# Side-chain changes in a minibinder against an Lrp/AsnC family regulator

Target, an Lrp/AsnC family transcriptional regulator from Sphingomonadales: MDRIDEAILKHLSINARAPVNQIAGEVGLSPSACTRRIQALEASGHIQGYSARLGLRRLGYSVTAMVDITLGTEVDEDLARFEAAVGQIDGIVECALVSGGYDYRLKVLCRDLDDYERLHREAMGRLPGVVKISSSFVLRSVPTRSEADALFGGAR

Starting minibinder, 92 residues: SEREELKRYAFEVVDVMEEVLSRAGDDEVDRLLEELENKFDDEQTKNVLREIRRAHREGDREDLVRLINILAILLILNGMIEEAREIIRKMQ

Here is the predicted structure of the unmutated complex.
């Protein structure tokens, strides 16, 4: 992957709907050459897909919680059961096994108090092996550099 | 049960705070929120109250409603029945 490929990735990470001829002009390629490079980046897995960034508050999902889970046992079968159950709960949008003072960190979206109560009840009934739950709520988001800026050197 | 009672108070907190904060004058709201902040010892709850106060001053109604719901969730999580009652009482 070369410097032109990095520039293509940066443009697409900002606006995946940008016309190929616009990207091509900005990176110094013909449209056909730019298309071939994009296709190669998709085939290689450097581009894993495209999706819209959703305005969650506009869609009514105003509450974000970061939830730390501790399980009672850590054998692989118990971890697999927990992870499978997580996959069945719609409001849980991220789940990571972590190397910390707890076993999993979840990201949870809900609309309001009523929705939180419904989700909490579903989680308590469906998540096996949980011995401790610790929740923190996002009070505000702080602007940071984009992934592309961090990976490919930002403005310069 | 005590848990069910807390949940009922938490829902009432949402309703009462949304109503009062939508119609009351800025100076009175600011004083009420400051008094509540000083009443609580829990730092997480105090942080939410500070953010509610800021959202109110900025006129950001969507953020205000969001933060009120977060406050209510914290009341339930931390078993804060008396605190929920106090909020309702002060907002009447």
């Amino acid at each position: 992957m070369d410097r032109i490929d990095e520039a293509i990735l940066k443009h697409l990470s900002i606006n995946a709907r940008a016309p190929v001829n616009q990207i091509a002009g900005e990176v110094g390629l013909s449209p056909s050459a730019c298309t071939r490079r994009i296709q190669a980046l998709e085939a290689s897995g450097h581009i894993q897909g495209y999706s819209a960034r959703l305005g969650l508050r506009r869609l009514g999902y105003s509450v974000t919680a970061m939830v730390d889970i501790t399980l009672g046992t850590e054998v692989d079968e118990d971890l697999a059961r927990f992870e499978a159950a997580v996959g069945q709960i719609d409001g849980i949008v991220e789940c990571a096994l972590v190397s910390g003072g707890y076993d999993y960190r979840l990201k949870v979206l809900c609309r309001d108090l009523d929705d939180y109560e419904r989700l909490h009840r579903e989680a308590m009934g469906r998540l096996p092996g949980v011995v401790k739950i610790s929740s923190s709520f996002v009070l505000r988001s702080v602007p940071t550099r984009s992934e592309a800026d961090a990976l490919f050197g930002g403005a310069r | 049960s005590e848990r069910e009672e807390l949940k009922r108070y938490a829902f009432e907190v949402v309703d009462v705070m949304e109503e009062v904060l939508s119609r009351a004058g800025d100076d009175e709201v600011d004083r009420l929120l400051e008094e509540l902040e000083n009443k609580f010892d829990d730092e997480q709850t105090k942080n939410v109250l500070r953010e509610i106060r800021r959202a109110h001053r900025e006129g950001d109604r969507e953020d205000l409603v969001r933060l009120i719901n977060i406050l209510a969730i914290l009341l339930i999580l931390n078993g804060m029945i008396e605190e929920a009652r106090e909020i309702i009482r002060k907002m009447q």

The target site had a hydrophobic centre (V63, L113, Y116, F137, L139), with an acidic edge (D112, D114, E117) and a basic edge (R57, R140). Binder helix 4 covered the centre, assisted by helices 1 and 3. All structures and outcomes came from computation, with nothing measured in an assay. Below, changed residues are the binder's, and their contact partners are the target's.

## Round 1: E51->H, I70->V, L77->Q

E51 formed a salt bridge with R140, I70 lay against V63, F137 and L139, and L77 met Y116 and F137. The variant was a weaker predicted binder than the starting design. H51 lost the bridge and V70 kept only F137, losses that a hydrogen bond from Q77 to Y116 apparently could not offset.

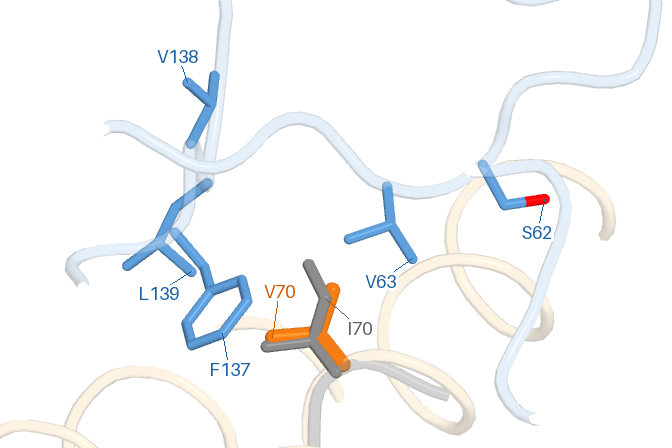
I70->V near target V63, F137 and L139, with the old side chain gray, the new one orange and target residues blue. The close-ups each come from a single predicted structure, whose polar contacts are dashed; a bond that most other predictions lack is treated as absent in the text.

## Round 2: K7->V, N69->H, I76->V

K7 paired with E117, N69 touched D112 and hydrogen-bonded to the L113 backbone, and I76 met L113 and E117. According to the prediction, these changes made the binder better at holding the target, and it became the current lead. H69 preserved the contacts, V7 still touched E117, and V76 only grazed its partners. Binder R3 settled against target H120, perhaps because smaller side chains let helix 1 approach.

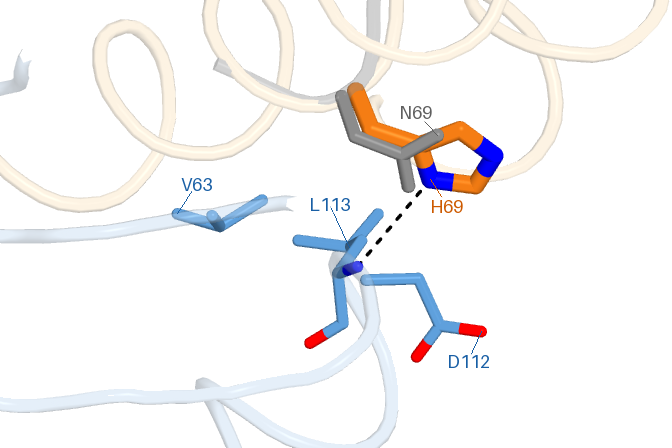
N69->H beside target D112 and L113.

## Round 3: V7->H, Q44->M, I73->L

V7 touched E117, Q44 hydrogen-bonded to the S135 backbone, and I73 nestled among V63, L113, Y116 and F137. Predicted affinity fell far below the current lead's. No reliable bound arrangement emerged, so contacts could not explain the drop.

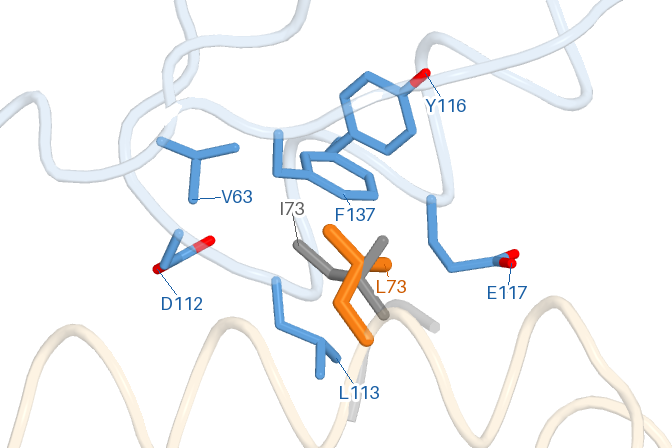
I73->L among target V63, L113, Y116 and F137.

## Round 4: N47->S, L67->Y, I70->S

N47 and L67 brushed L139, while I70 rested on V63, F137 and L139. This variant was modelled as a far weaker binder than the current lead. Its placement was uncertain, but a small polar serine plausibly suited the hydrophobic centre poorly.

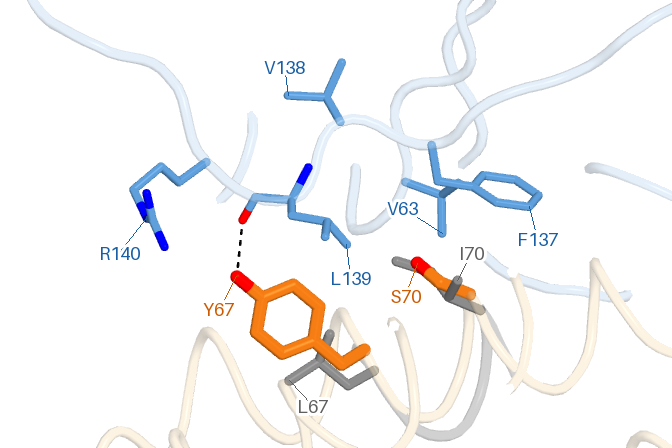
I70->S and L67->Y near target V63, F137 and L139.

## Round 5: D63->N, I73->F

D63 formed a salt bridge with R57, and I73 sat in the hydrophobic centre. The computed hold on the target was far worse than the current lead's. N63 lost the bridge, F73 traded V63 for E117, and binder R3 left target H120. The lost charge, the bulky ring or both could have been responsible.

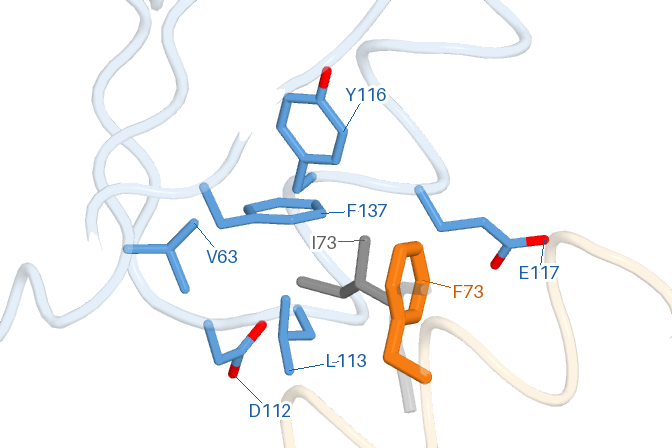
I73->F with target V63, L113, Y116, E117 and F137.

## Round 6: V7->F, L67->I, A72->S

V7 contacted E117, L67 skimmed L139, and A72 touched L113. Expected affinity trailed that of the current lead. F7 added L113 and Y116, I67 had no lasting partner, and S72 stayed on L113. Binder R3 lost its salt bridge to target E117, possibly through crowding by the ring.

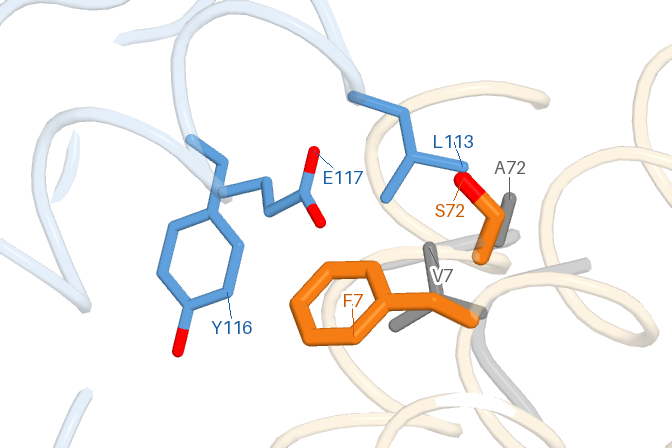
V7->F and A72->S near target L113, Y116 and E117.

## Round 7: F11->L, L77->Y

F11 lay against L113 and D114, and L77 against F137. The variant was predicted to bind more weakly than the current lead. L11 kept only L113, while Y77 left F137 and hydrogen-bonded to the S135 backbone. Binder H69 lost its hydrogen bond to target L113, suggesting that helix 4 had shifted.

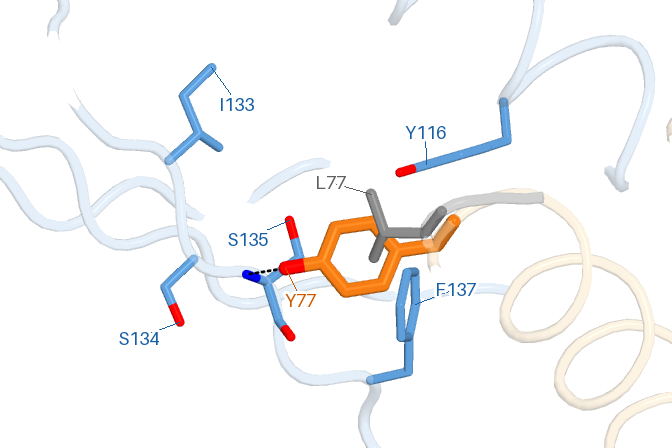
L77->Y beside target Y116, S135 and F137.

## Round 8: F11->R, E34->D

F11 touched L113 and D114, whereas E34, on helix 2, had no stable partner. In the prediction, the binder held the target better than the current lead did, and both changes were carried forward. R11 retained L113 and formed a salt bridge with D114. With D34 still off the interface, charge pairing at the acidic edge was the likelier cause.

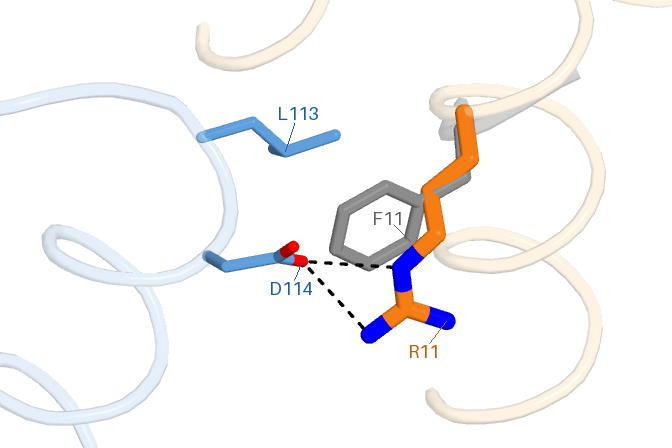
F11->R beside target L113 and D114.

## Round 9: E62->R, I73->V, L77->M

E62 had no lasting contact, I73 occupied the centre, and L77 met F137. Computed affinity fell short of the current lead's. R62 met R57 near the similarly charged R58, V73 lost V63, and M77 touched S135 and F137. Repulsion and an underfilled centre were both plausible costs.

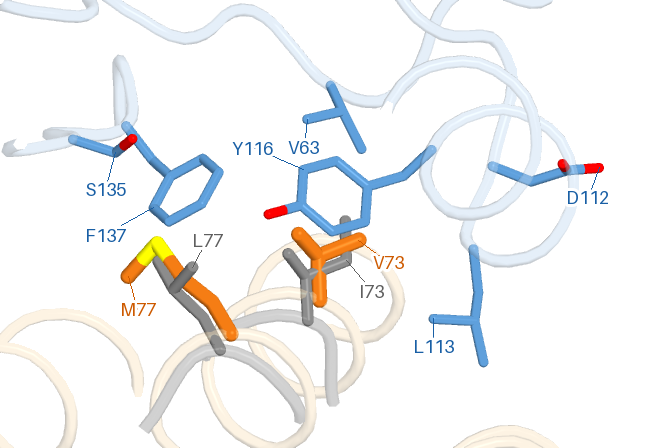
I73->V and L77->M near target V63, S135 and F137.

## Round 10: R11->V, V76->N

R11 paired with D114 and touched L113, while V76 grazed L113 and E117. This was a weaker predicted binder than the current lead. N76 hydrogen-bonded to E117, but V11 hardly reached the target. Losing the salt bridge, along with binder Q44, A72 and L74 contacts, probably outweighed that gain.

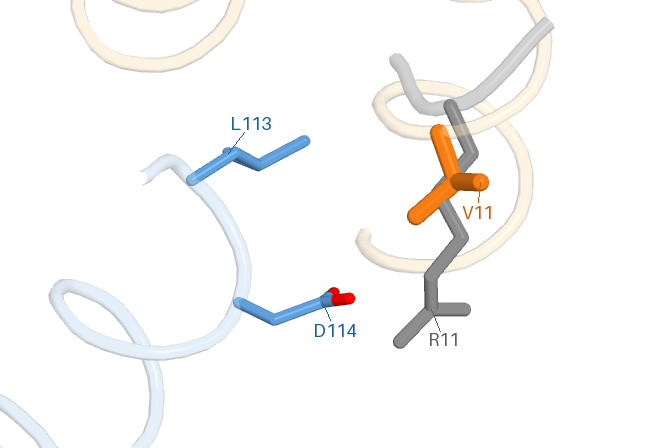
R11->V beside target L113 and D114.

## Round 11: R3->N, R54->E, L74->W

R3 bonded to E117 and H120, R54 sat near the likewise positive R140, and L74 touched F137. The changes left the modelled hold worse than the current lead's. N3 merely brushed E117, E54 found no partner, and W74 stayed on F137. Shortening residue 3 may have cost more than relieving the repulsion returned.

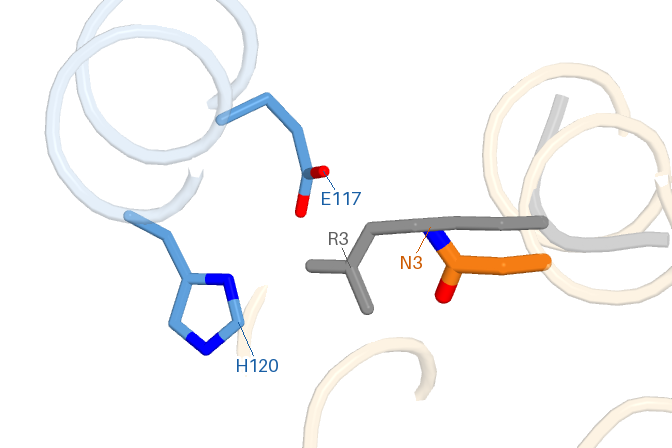
R3->N near target E117 and H120.

## Round 12: V7->K, D34->E, V76->A

V7 touched E117, D34 lay off the interface, and V76 skimmed L113 and E117. Predicted affinity lagged far behind the current lead's. A76 lost contact, and K7 paired with E117 while binder R3 lost its bonds to target E117 and H120. Lysine may have competed with that arginine.

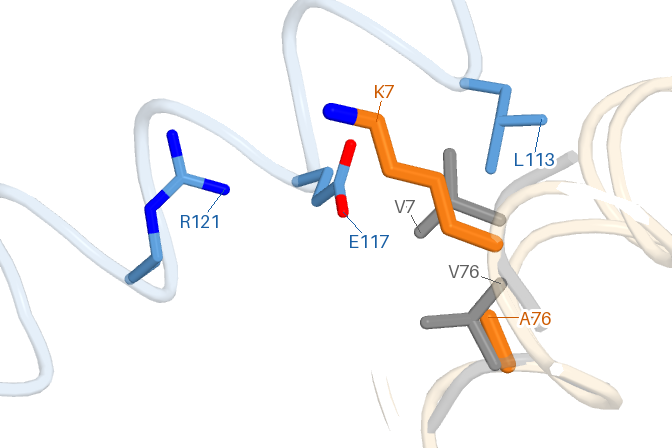
V7->K and V76->A near target L113, E117 and R121.

## Round 13: D15->R, E18->I, N47->D

D15 and E18 had no persistent partners, and N47 grazed L139. The variant was a stronger predicted binder than the current lead and replaced it. R15 and I18 remained off the interface and D47 still grazed L139, so the contacts did not explain the gain.

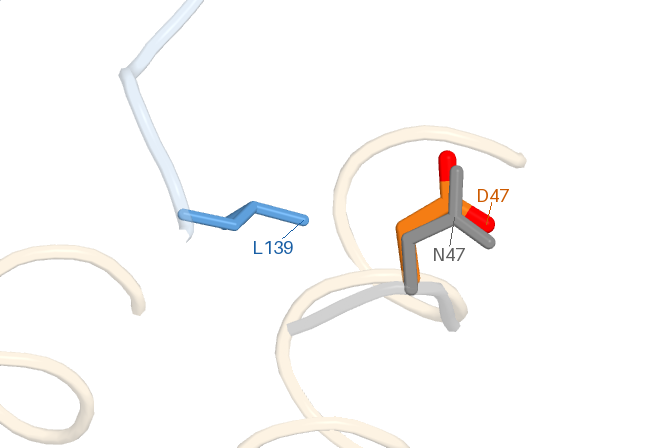
N47->D near target L139.

## Round 14: R3->H, R11->L, I70->T

R3 engaged E117 and H120, R11 paired with D114, and I70 met V63 and F137. According to the prediction, this binder held the target far less well than the current lead. H3 only hydrogen-bonded to E117, L11 touched L113, and T70 lost V63. Losses at both the acidic edge and the centre probably contributed.

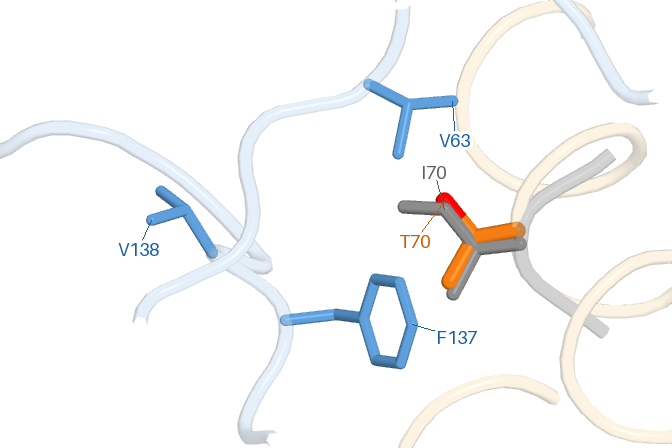
I70->T near target V63 and F137.

## Round 15: R11->F, Q44->T

R11 formed a salt bridge with D114, and Q44 bonded to the S135 backbone. Expected affinity was far below the current lead's. F11 lay on L113 and D114, while the shorter T44 lost contact. Removing these polar links was the likely cost, though their shares were unresolved.

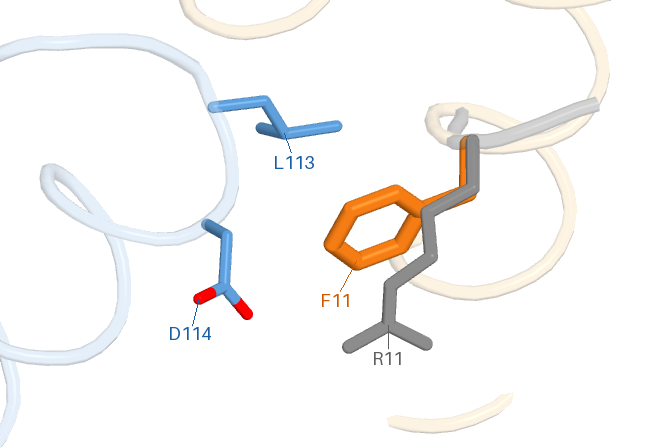
R11->F beside target L113 and D114.

## Round 16: Q44->R, R66->W, I70->L

Q44 hydrogen-bonded to the backbone of S135, R66 to that of V138 and L139, and I70 touched V63 and F137. The variant was computed to be a far weaker binder than the current lead. It could not be placed reliably, leaving disrupted backbone bonds as only a possible explanation.

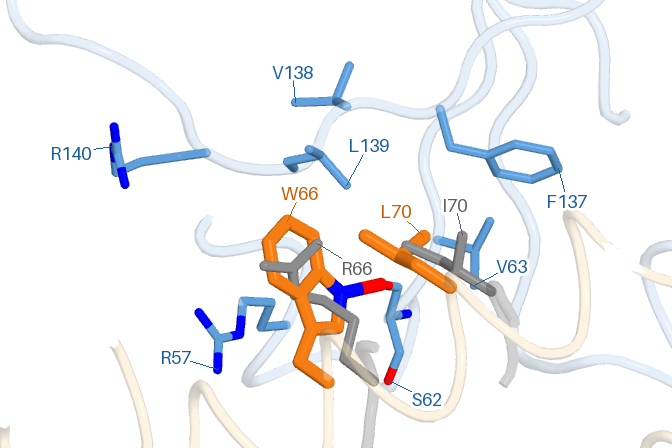
R66->W and I70->L near target R57, V63, F137, V138 and L139.

## The final design

The round 13 design was best overall, with far stronger predicted binding than the start and a confidently modelled interface. It carried K7->V, F11->R, D15->R, E18->I, E34->D, N47->D, N69->H and I76->V.

Final sequence: SEREELVRYAREVVRVMIEVLSRAGDDEVDRLLDELENKFDDEQTKDVLREIRRAHREGDREDLVRLIHILAILLVLNGMIEEAREIIRKMQ

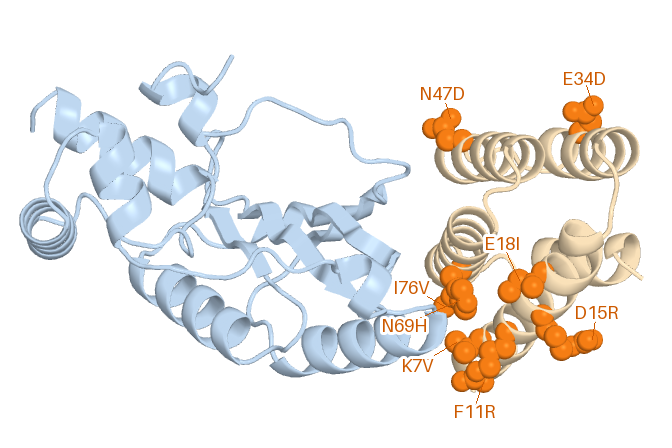
The final complex, with the target pale blue, the binder pale orange and side chains that differ from the start as orange spheres.

## What the target wanted from a binder

The predictions favored a closely fitted aliphatic face on binder helix 4, with I70, A72, I73, L74 and L77 covering target V63, L113, Y116 and F137. Every variant replacing binder I70, I73 or L77 fared worse, although no change was tested alone.

Around that centre, they favored complementary charges: binder R3 and R11 against target E117 and D114, and binder E51 and D63 against target R140 and R57. Binder Q44, R66 and H69 supplied polar groups that reached the target backbone, and the best designs had compact valines at binder positions 7 and 76.

The changes to avoid, by these predictions, were shrinking, enlarging or adding polarity to the central side chains, removing the edge salt bridges or backbone hydrogen bonds, and placing a bulky or competing basic residue near binder R3.